The target is the bacterial mRNA interferase RelE: MRYEVEFLETALKEWKALDANTREHFRKKLKERCENPRVPSAKLHGAKDRYKIKLRSAGYRLVYEVEDGRLVVLVIAIGRRDRLEVYAKAARR

The starting binder is a nanobody: QLQLVESGGGLVQAGGSMRLSCAASRNVFSFDVGWHRQAPGKQRELVAKILLESISYADSVKGRFTISRDNTKNTVYLQMNSLKVEDTAVYYCAAEGILSDKIYWGQGTQVTVSS

Predicted structure:
């Protein structure tokens, strides 16, 4: 069953601040994750049903949460690779 | 799936005011939500849209219509003031996801402005 993407308000602001090329790369990755959102290698330790997407060339990270009750991939945080900052932001959200 | 239900339409005299509501079945904060209208024999046109703090209006309604939303009620509003006969149309609520791969539409509500 296909999931749909939603954003927290703070994550949506971060999304809108991305350049177009980075947004398009994340869009493609998010569409893939919506078909099968639980990717074991991407799972974040210590958080229920949260996963990451990495854009290696751009140095960006995106954290999302899987919400089965609503069939939603909820984007929690987007940030640059600056050592764990995106994960710290996601944890506070 | 996202469901949208419009309400608040009806008959109003020119110069009058009316508020349309678009109730969503779930949170639409991360959607680009808009009001469209279609008069008989004409193409459907965008009237107003809202995403976060970004709001835009069609030139024909600027200064007269105001789009707003209440995230606690999952509802988007269109306040229509200084109504004109040419505002007569079926008004549709639409929500487009950030991935732009699907647009959800309501069934529409009739607004009739009489002179």
């Amino acid at each position: 069953m296909r999931y749909e993407v939603e954003f927290l308000e703070t994550a949506l602001k971060e999304w809108k601040a991305l350049d177009a090329n980075t947004r398009e790369h994340f869009r493609k990755k998010l569409k893939e994750r919506c078909e099968n959102p639980r990717v074991p290698s991407a799972k974040l330790h210590g958080a229920k049903d949260r996963y990451k997407i990495k854009l290696r060339s751009a140095g960006y990270r995106l954290v999302y949460e899987v919400e089965d009750g609503r069939l939603v991939v909820l984007v929690i945080a987007i940030g640059r690779r600056d050592r764990l900052e995106v994960y710290a932001k996601a944890a506070r959200r | 799936q996202l469901q949208l239900v419009e309400s608040g339409g009806g008959l109003v005299q020119a110069g009058g005011s009316m508020r349309l509501s678009c109730a969503a079945s779930r949170n639409v904060f991360s959607f680009d939500v808009g009001w469209h209208r279609q008069a008989p024999g004409k193409q459907r046109e965008l009237v107003a849209k809202i995403l976060l703090e970004s709001i835009s209006y069609a030139d024909s309604v600027k200064g007269r219509f105001t789009i707003s939303r209440d995230n606690t009620k999952n509802t988007v509003y269109l306040q229509m003031n200084s109504l004109k006969v040419e505002d007569t149309a079926v008004y549709y609520c639409a929500a487009e996801g950030i991935l732009s791969d699907k647009i959800y539409w309501g069934q529409g509500t009739q607004v009739t402005v009489s002179s």

The site on RelE spans strand residues E4, V5, E6, F7 and V72, loop residue L8, and helix residues E9, L12, W15, K16, A20, R23, R27, L30 and K31. Numbering runs sequentially along each chain, not by an antibody scheme. Every structure and effect described here is computed rather than measured. Each mutant is compared with the parent sequence, the best design so far, which at the outset has no reliable placement on RelE.

## Mutant 1: L99Q

What does L99Q, in the binder's CDR3 loop, do to the strength of the complex? It is predicted to weaken it. Neither version docks convincingly, so no contact explains the result.

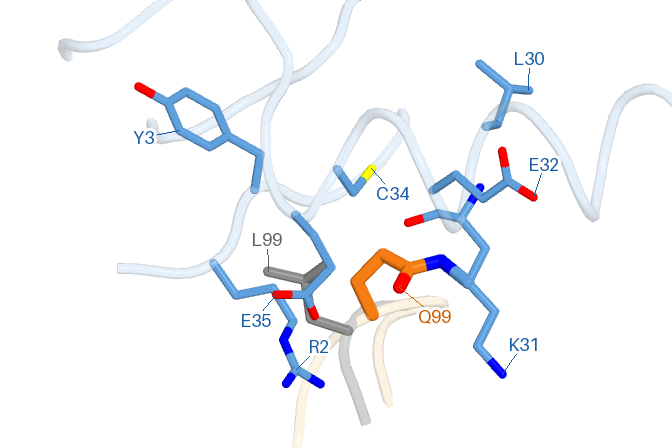
L99Q near target L30, K31 and C34, with the old side chain gray, the new one orange and target residues blue. Each close-up shows one of several predicted models, with close polar atoms joined by dashes; the text counts only contacts that most of the models share.

## Mutant 2: R26I, E53M, L99Y

Keep or cut R26I, E53M and L99Y, one mutation in each CDR? Cut; predicted binding worsens. Two charges disappear, the placement stays uncertain, and no single mutation can be blamed.

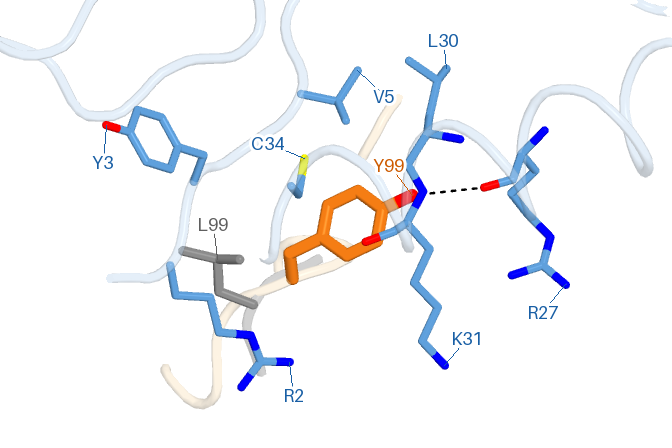
L99Y near target V5, R27, L30 and K31.

## Mutant 3: S30R, L52E, Y104K

Do S30R, L52E and Y104K improve binding, or are they a liability? They are a predicted liability. Each CDR gains a charge, but there is still no dependable interface to interpret.

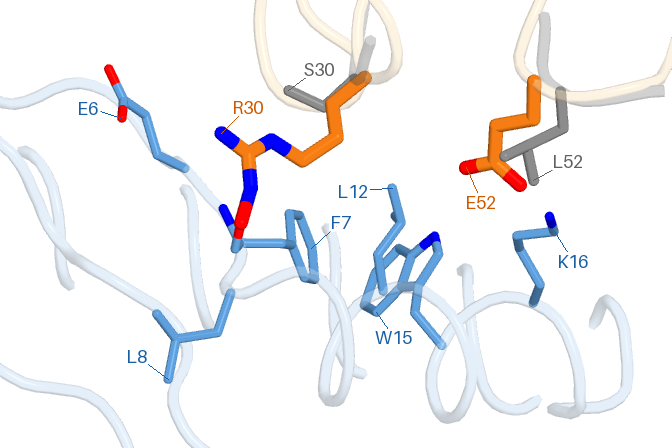
S30R and L52E near target E6, F7, L12 and K16.

## Mutant 4: S30T

Judge S30T, in CDR1: does binding drop? Yes, it is predicted to drop. Threonine adds only a methyl group, and without a settled pose the cause is unclear.

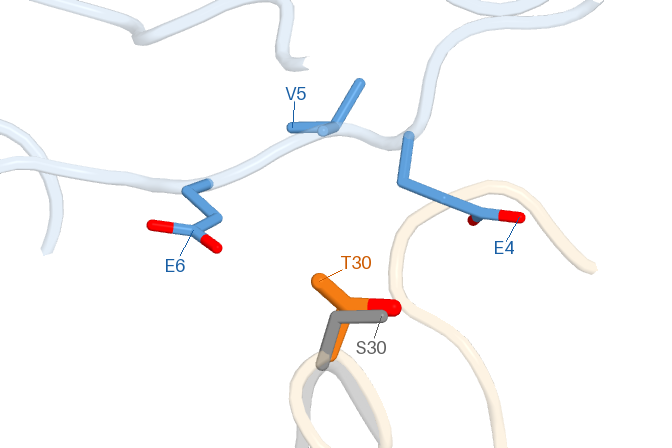
S30T near target E4, V5 and E6.

## Mutant 5: S30V

What does S30V do to the complex? It weakens predicted binding. Valine removes the hydroxyl, though the docking is too uncertain to say whether that matters. The starting design remains the parent sequence.

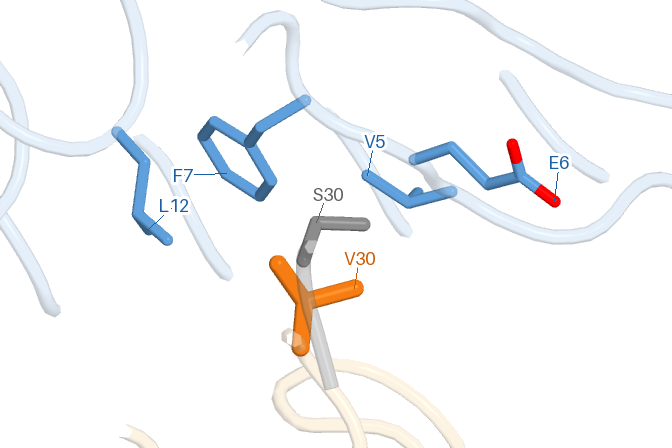
S30V near target V5, E6, F7 and L12.

## Mutant 6: F31Y, I98W, L99D

What is your call on F31Y, I98W and L99D? Keep; predicted binding improves greatly, and a well-defined pose appears. In CDR3, W98 nestles against target V5, F7, W15, R27, L30 and K31, with a backbone hydrogen bond to R27. Binder D99 only grazes target R27 and K31, while Y31 in CDR1 makes no consistent contact.

A broad indole ring plausibly suits this largely hydrophobic patch, but the mutations arrive together and share the credit. All three enter the parent sequence.

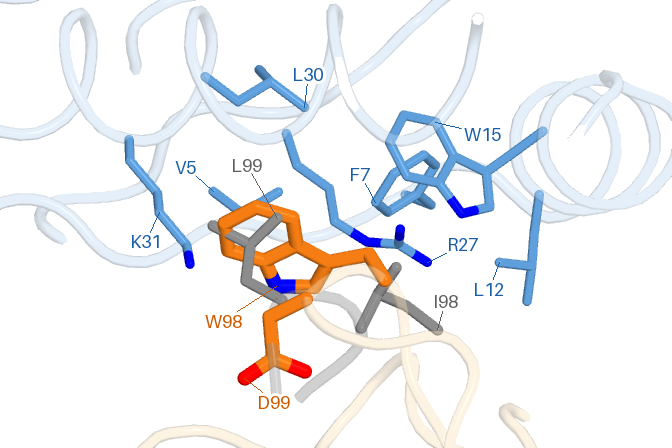
I98W and L99D near target V5, F7, W15, R27, L30 and K31.

## Mutant 7: D99P

Is D99P a help or a liability? It is a severe predicted liability. Aspartate merely brushes target R27 and K31, yet with proline the defined pose is lost. Proline's rigid backbone may distort the loop carrying W98, and the lost charge may also count.

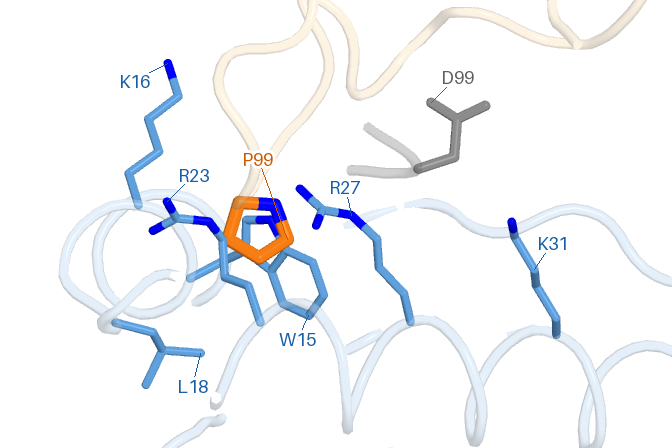
D99P near target R23, R27 and K31.

## Mutant 8: R26I, W98R, D101E

Does binding drop with R26I, W98R and D101E? Yes, steeply in the prediction, and no reliable pose remains. In the parent sequence, binder R26 skims target E4, W98 covers the hydrophobic patch, and D101 forms salt bridges with target R23 and R27. Putting a charged arginine on that patch is a likely cause, though it is not tested alone.

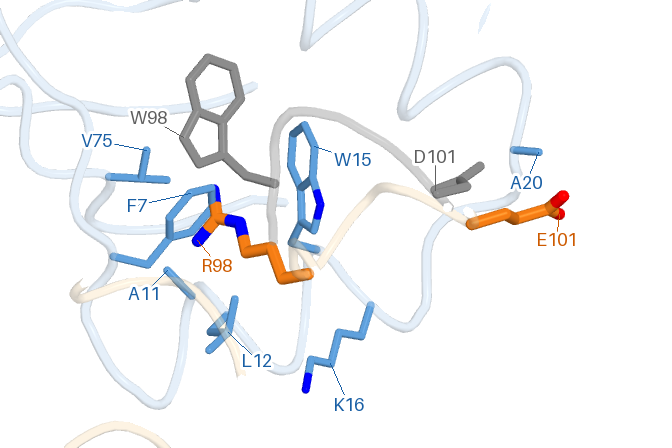
W98R and D101E near target F7, L12, W15 and K16.

## Mutant 9: L52F

What does L52F, in CDR2, do to the strength of the complex? It is predicted to strengthen it greatly. Leucine rests only against target E9, whereas phenylalanine reaches L8, E9 and L12, suggesting that the larger ring covers more nonpolar surface. Binder N27 also gains a backbone hydrogen bond to target E4 and contact with E6. L52F joins the parent sequence.

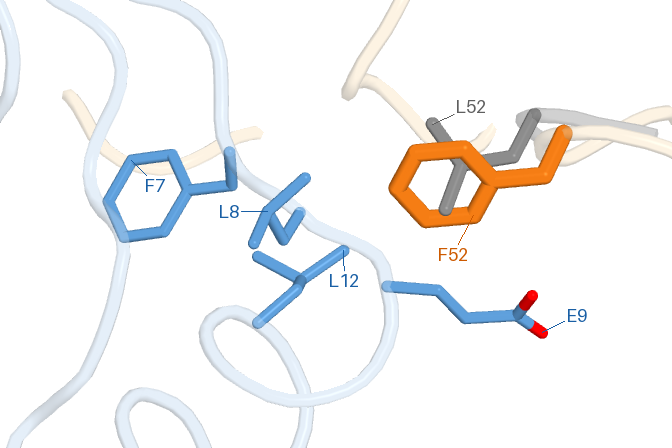
L52F near target F7, L8, E9 and L12.

## Mutant 10: S30K

Keep, cut or indifferent on S30K? Cut; predicted binding is much worse. Serine sits against target F7 and hydrogen-bonds to its backbone, while lysine makes only glancing contact with E4 and E6. Binder N27 loses its hydrogen bonds to those glutamates, and a new salt bridge from binder D32 to target K16 does not compensate. Lysine is probably too long for this close approach to the strand.

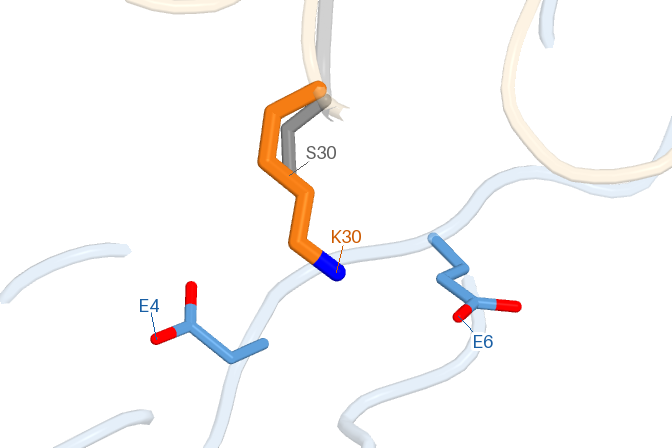
S30K near target E4 and E6.

## Mutant 11: F29N

Does F29N, in CDR1, improve binding, or is it a liability? It improves predicted binding. Phenylalanine simply lies against target E6; asparagine keeps that contact and adds a hydrogen bond. An amide seems a better partner for the carboxylate than a nonpolar ring. F29N is carried forward.

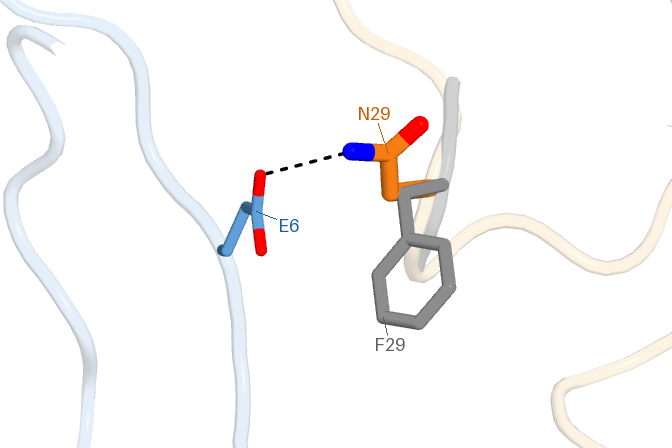
F29N beside target E6.

## Mutant 12: D99L

Judge D99L: does binding drop? Yes, predicted binding falls sharply. Where aspartate grazes target R27 and K31, leucine presses against V5, R27, L30 and K31. But the pose shifts: binder N27 loses its hydrogen bonds to target E4 and E6, and binder R26 gains a salt bridge to E6 while approaching the like-charged target R70.

More contact at one residue can thus accompany a poorer interface overall. This reversion shows that D99 matters, perhaps because its charge suits the nearby basic residues and keeps it off the hydrophobic patch.

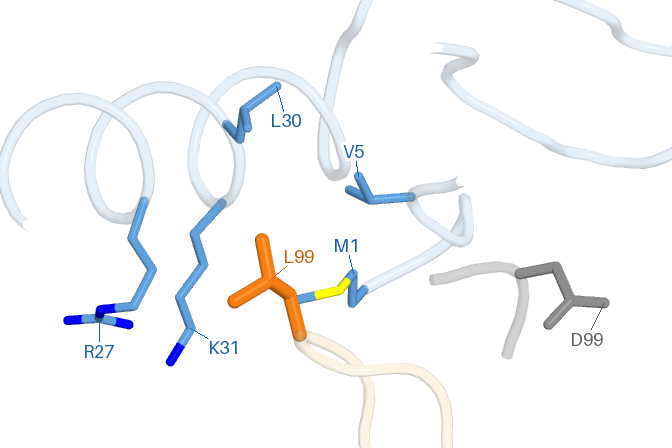
D99L near target V5, R27, L30 and K31.

## Mutant 13: S30G, S100G, D101T

What do S30G, S100G and D101T do to the complex? They are predicted to weaken it greatly, leaving no trustworthy pose. The binder gives up the S30 side chain beside target F7, the light touch of S100 on target R27, and the D101 charge that pairs with target R23 and R27. Glycines may also loosen the loops, but these effects cannot be separated.

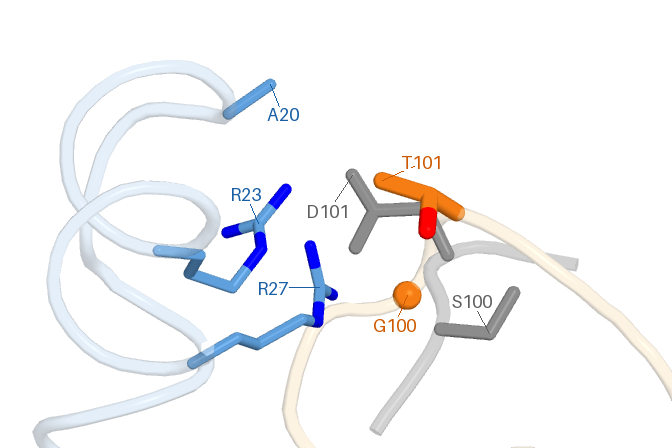
D101T and S100G near target A20, R23 and R27.

## Mutant 14: F52R

Would you keep or cut F52R? Cut; predicted binding worsens greatly. Phenylalanine lies against target E9 and L12. In a shifted pose, arginine instead forms a salt bridge with target E6, contacts L8 and L74, and comes near the positive R70. Binder N27 loses contacts with target E4 and E6, so the new charge pair appears to come at the expense of CDR1's fit.

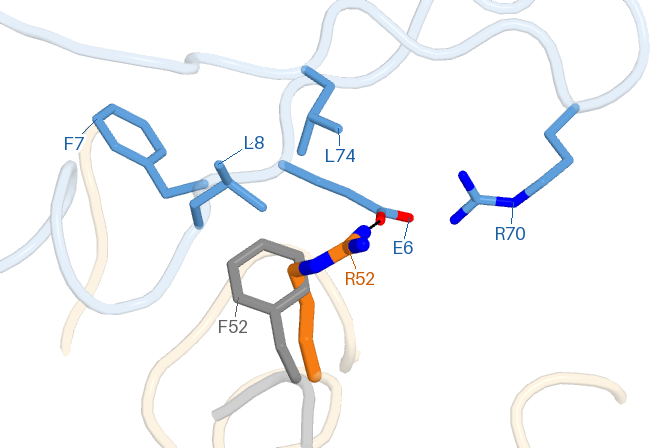
F52R near target E6, L8, R70 and L74.

## Mutant 15: S30V

On the present parent sequence, is S30V an improvement or a liability? It is a large predicted liability. Serine's hydrogen bond to the target F7 backbone disappears, valine finds no lasting contact, and binder N27 loses its hydrogen bonds. New salt bridges to target E4 and K16 do not make up the difference, which points to a need for the hydroxyl.

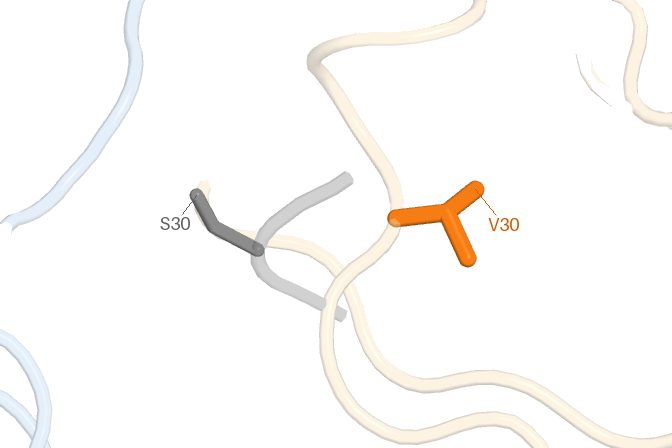
S30V, with no target residue close enough to be drawn.

## Mutant 16: S30T

Now judge S30T in this background: does binding drop? No, predicted binding holds about steady. Threonine keeps the contact and backbone hydrogen bond with target F7 and also touches E6. Since it resembles valine in shape, the hydroxyl is the likely difference between them. The same mutation hurts the starting design, so this tolerance depends on context. The parent sequence retains serine.

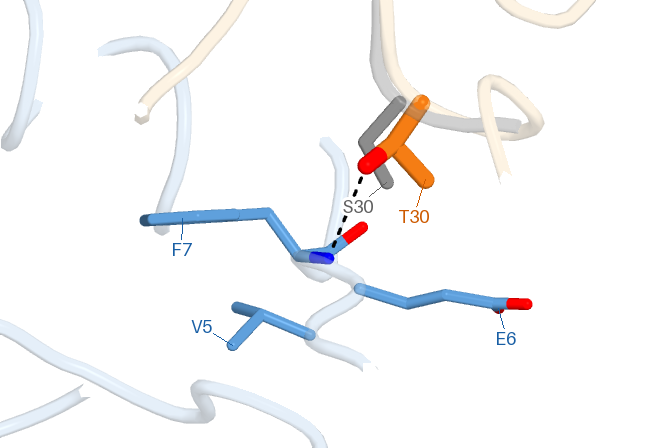
S30T near target V5, E6 and F7.

## Mutant 17: F52H

What does F52H do to the strength of the complex? It is predicted to weaken it greatly. Histidine keeps phenylalanine's contact with target E9 but loses L12. The earlier leucine also misses L12, suggesting that this position needs both reach and nonpolar character.

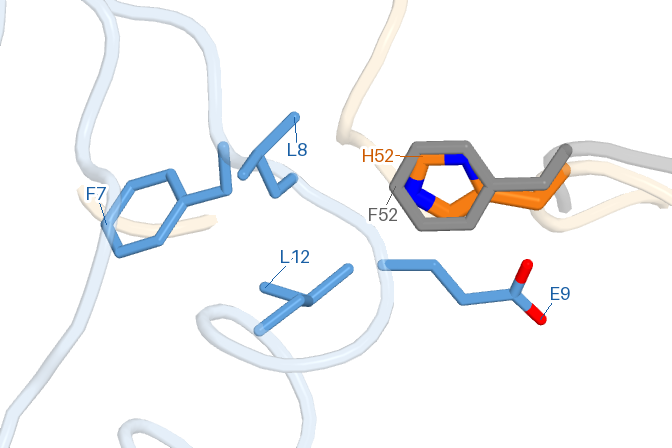
F52H near target F7, L8, E9 and L12.

## Mutant 18: N29F, W98Y, D99L

What is your call on N29F, W98Y and D99L? Cut; predicted binding is far worse, and the binder docks differently. Binder residue 29 trades its hydrogen bond to target E6 for contact with E9 and L12. Y98 hydrogen-bonds to target W15 but covers only F7 and W15, while L99 takes over V5, R27 and L30. D99L is harmful alone, so tyrosine's share of the loss is unknown.

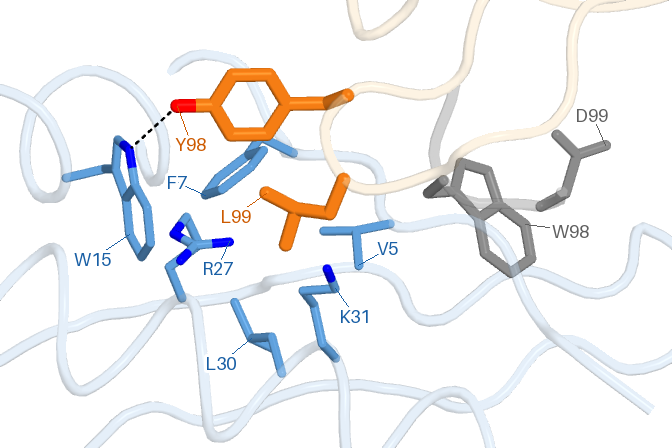
W98Y and D99L near target V5, F7, W15, R27 and L30.

## What RelE asks of a binder

The best design carries F29N, F31Y, L52F, I98W and L99D: QLQLVESGGGLVQAGGSMRLSCAASRNVNSYDVGWHRQAPGKQRELVAKILFESISYADSVKGRFTISRDNTKNTVYLQMNSLKVEDTAVYYCAAEGWDSDKIYWGQGTQVTVSS

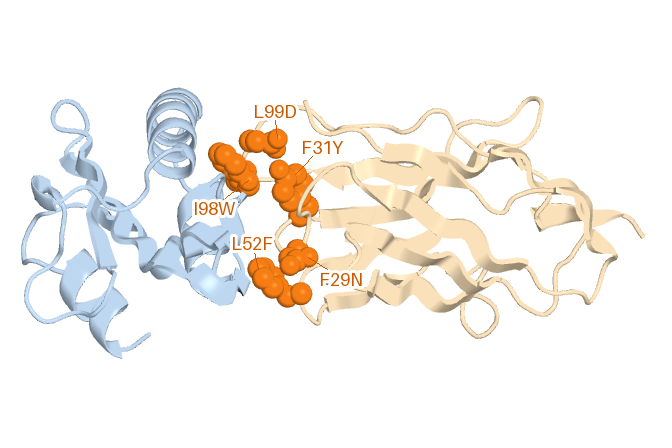
The whole final complex, with the target pale blue, the binder pale orange and side chains that differ from the start as orange spheres.

In CDR3, the predictions favor tryptophan at 98, spread over target V5, F7, W15, R27, L30 and K31, and aspartate at 101, paired with target R23 and R27, although neither position is varied alone. Position 99 favors aspartate despite its slight contact; leucine and proline are the substitutions to avoid.

In CDR1, they favor small polar side chains along the target strand: N27 against target E4 and E6, N29 against E6, and serine or threonine at 30 for the F7 backbone. Lysine or valine at 30 disrupts this network. Any contribution from binder Y31 remains unresolved.

In CDR2, they favor nonpolar cover for target L12, supplied by L51 and F52, with histidine and arginine poor choices at 52. Throughout, extra packing or salt bridges bring no predicted gain when binder N27 loses its hold on the target strand.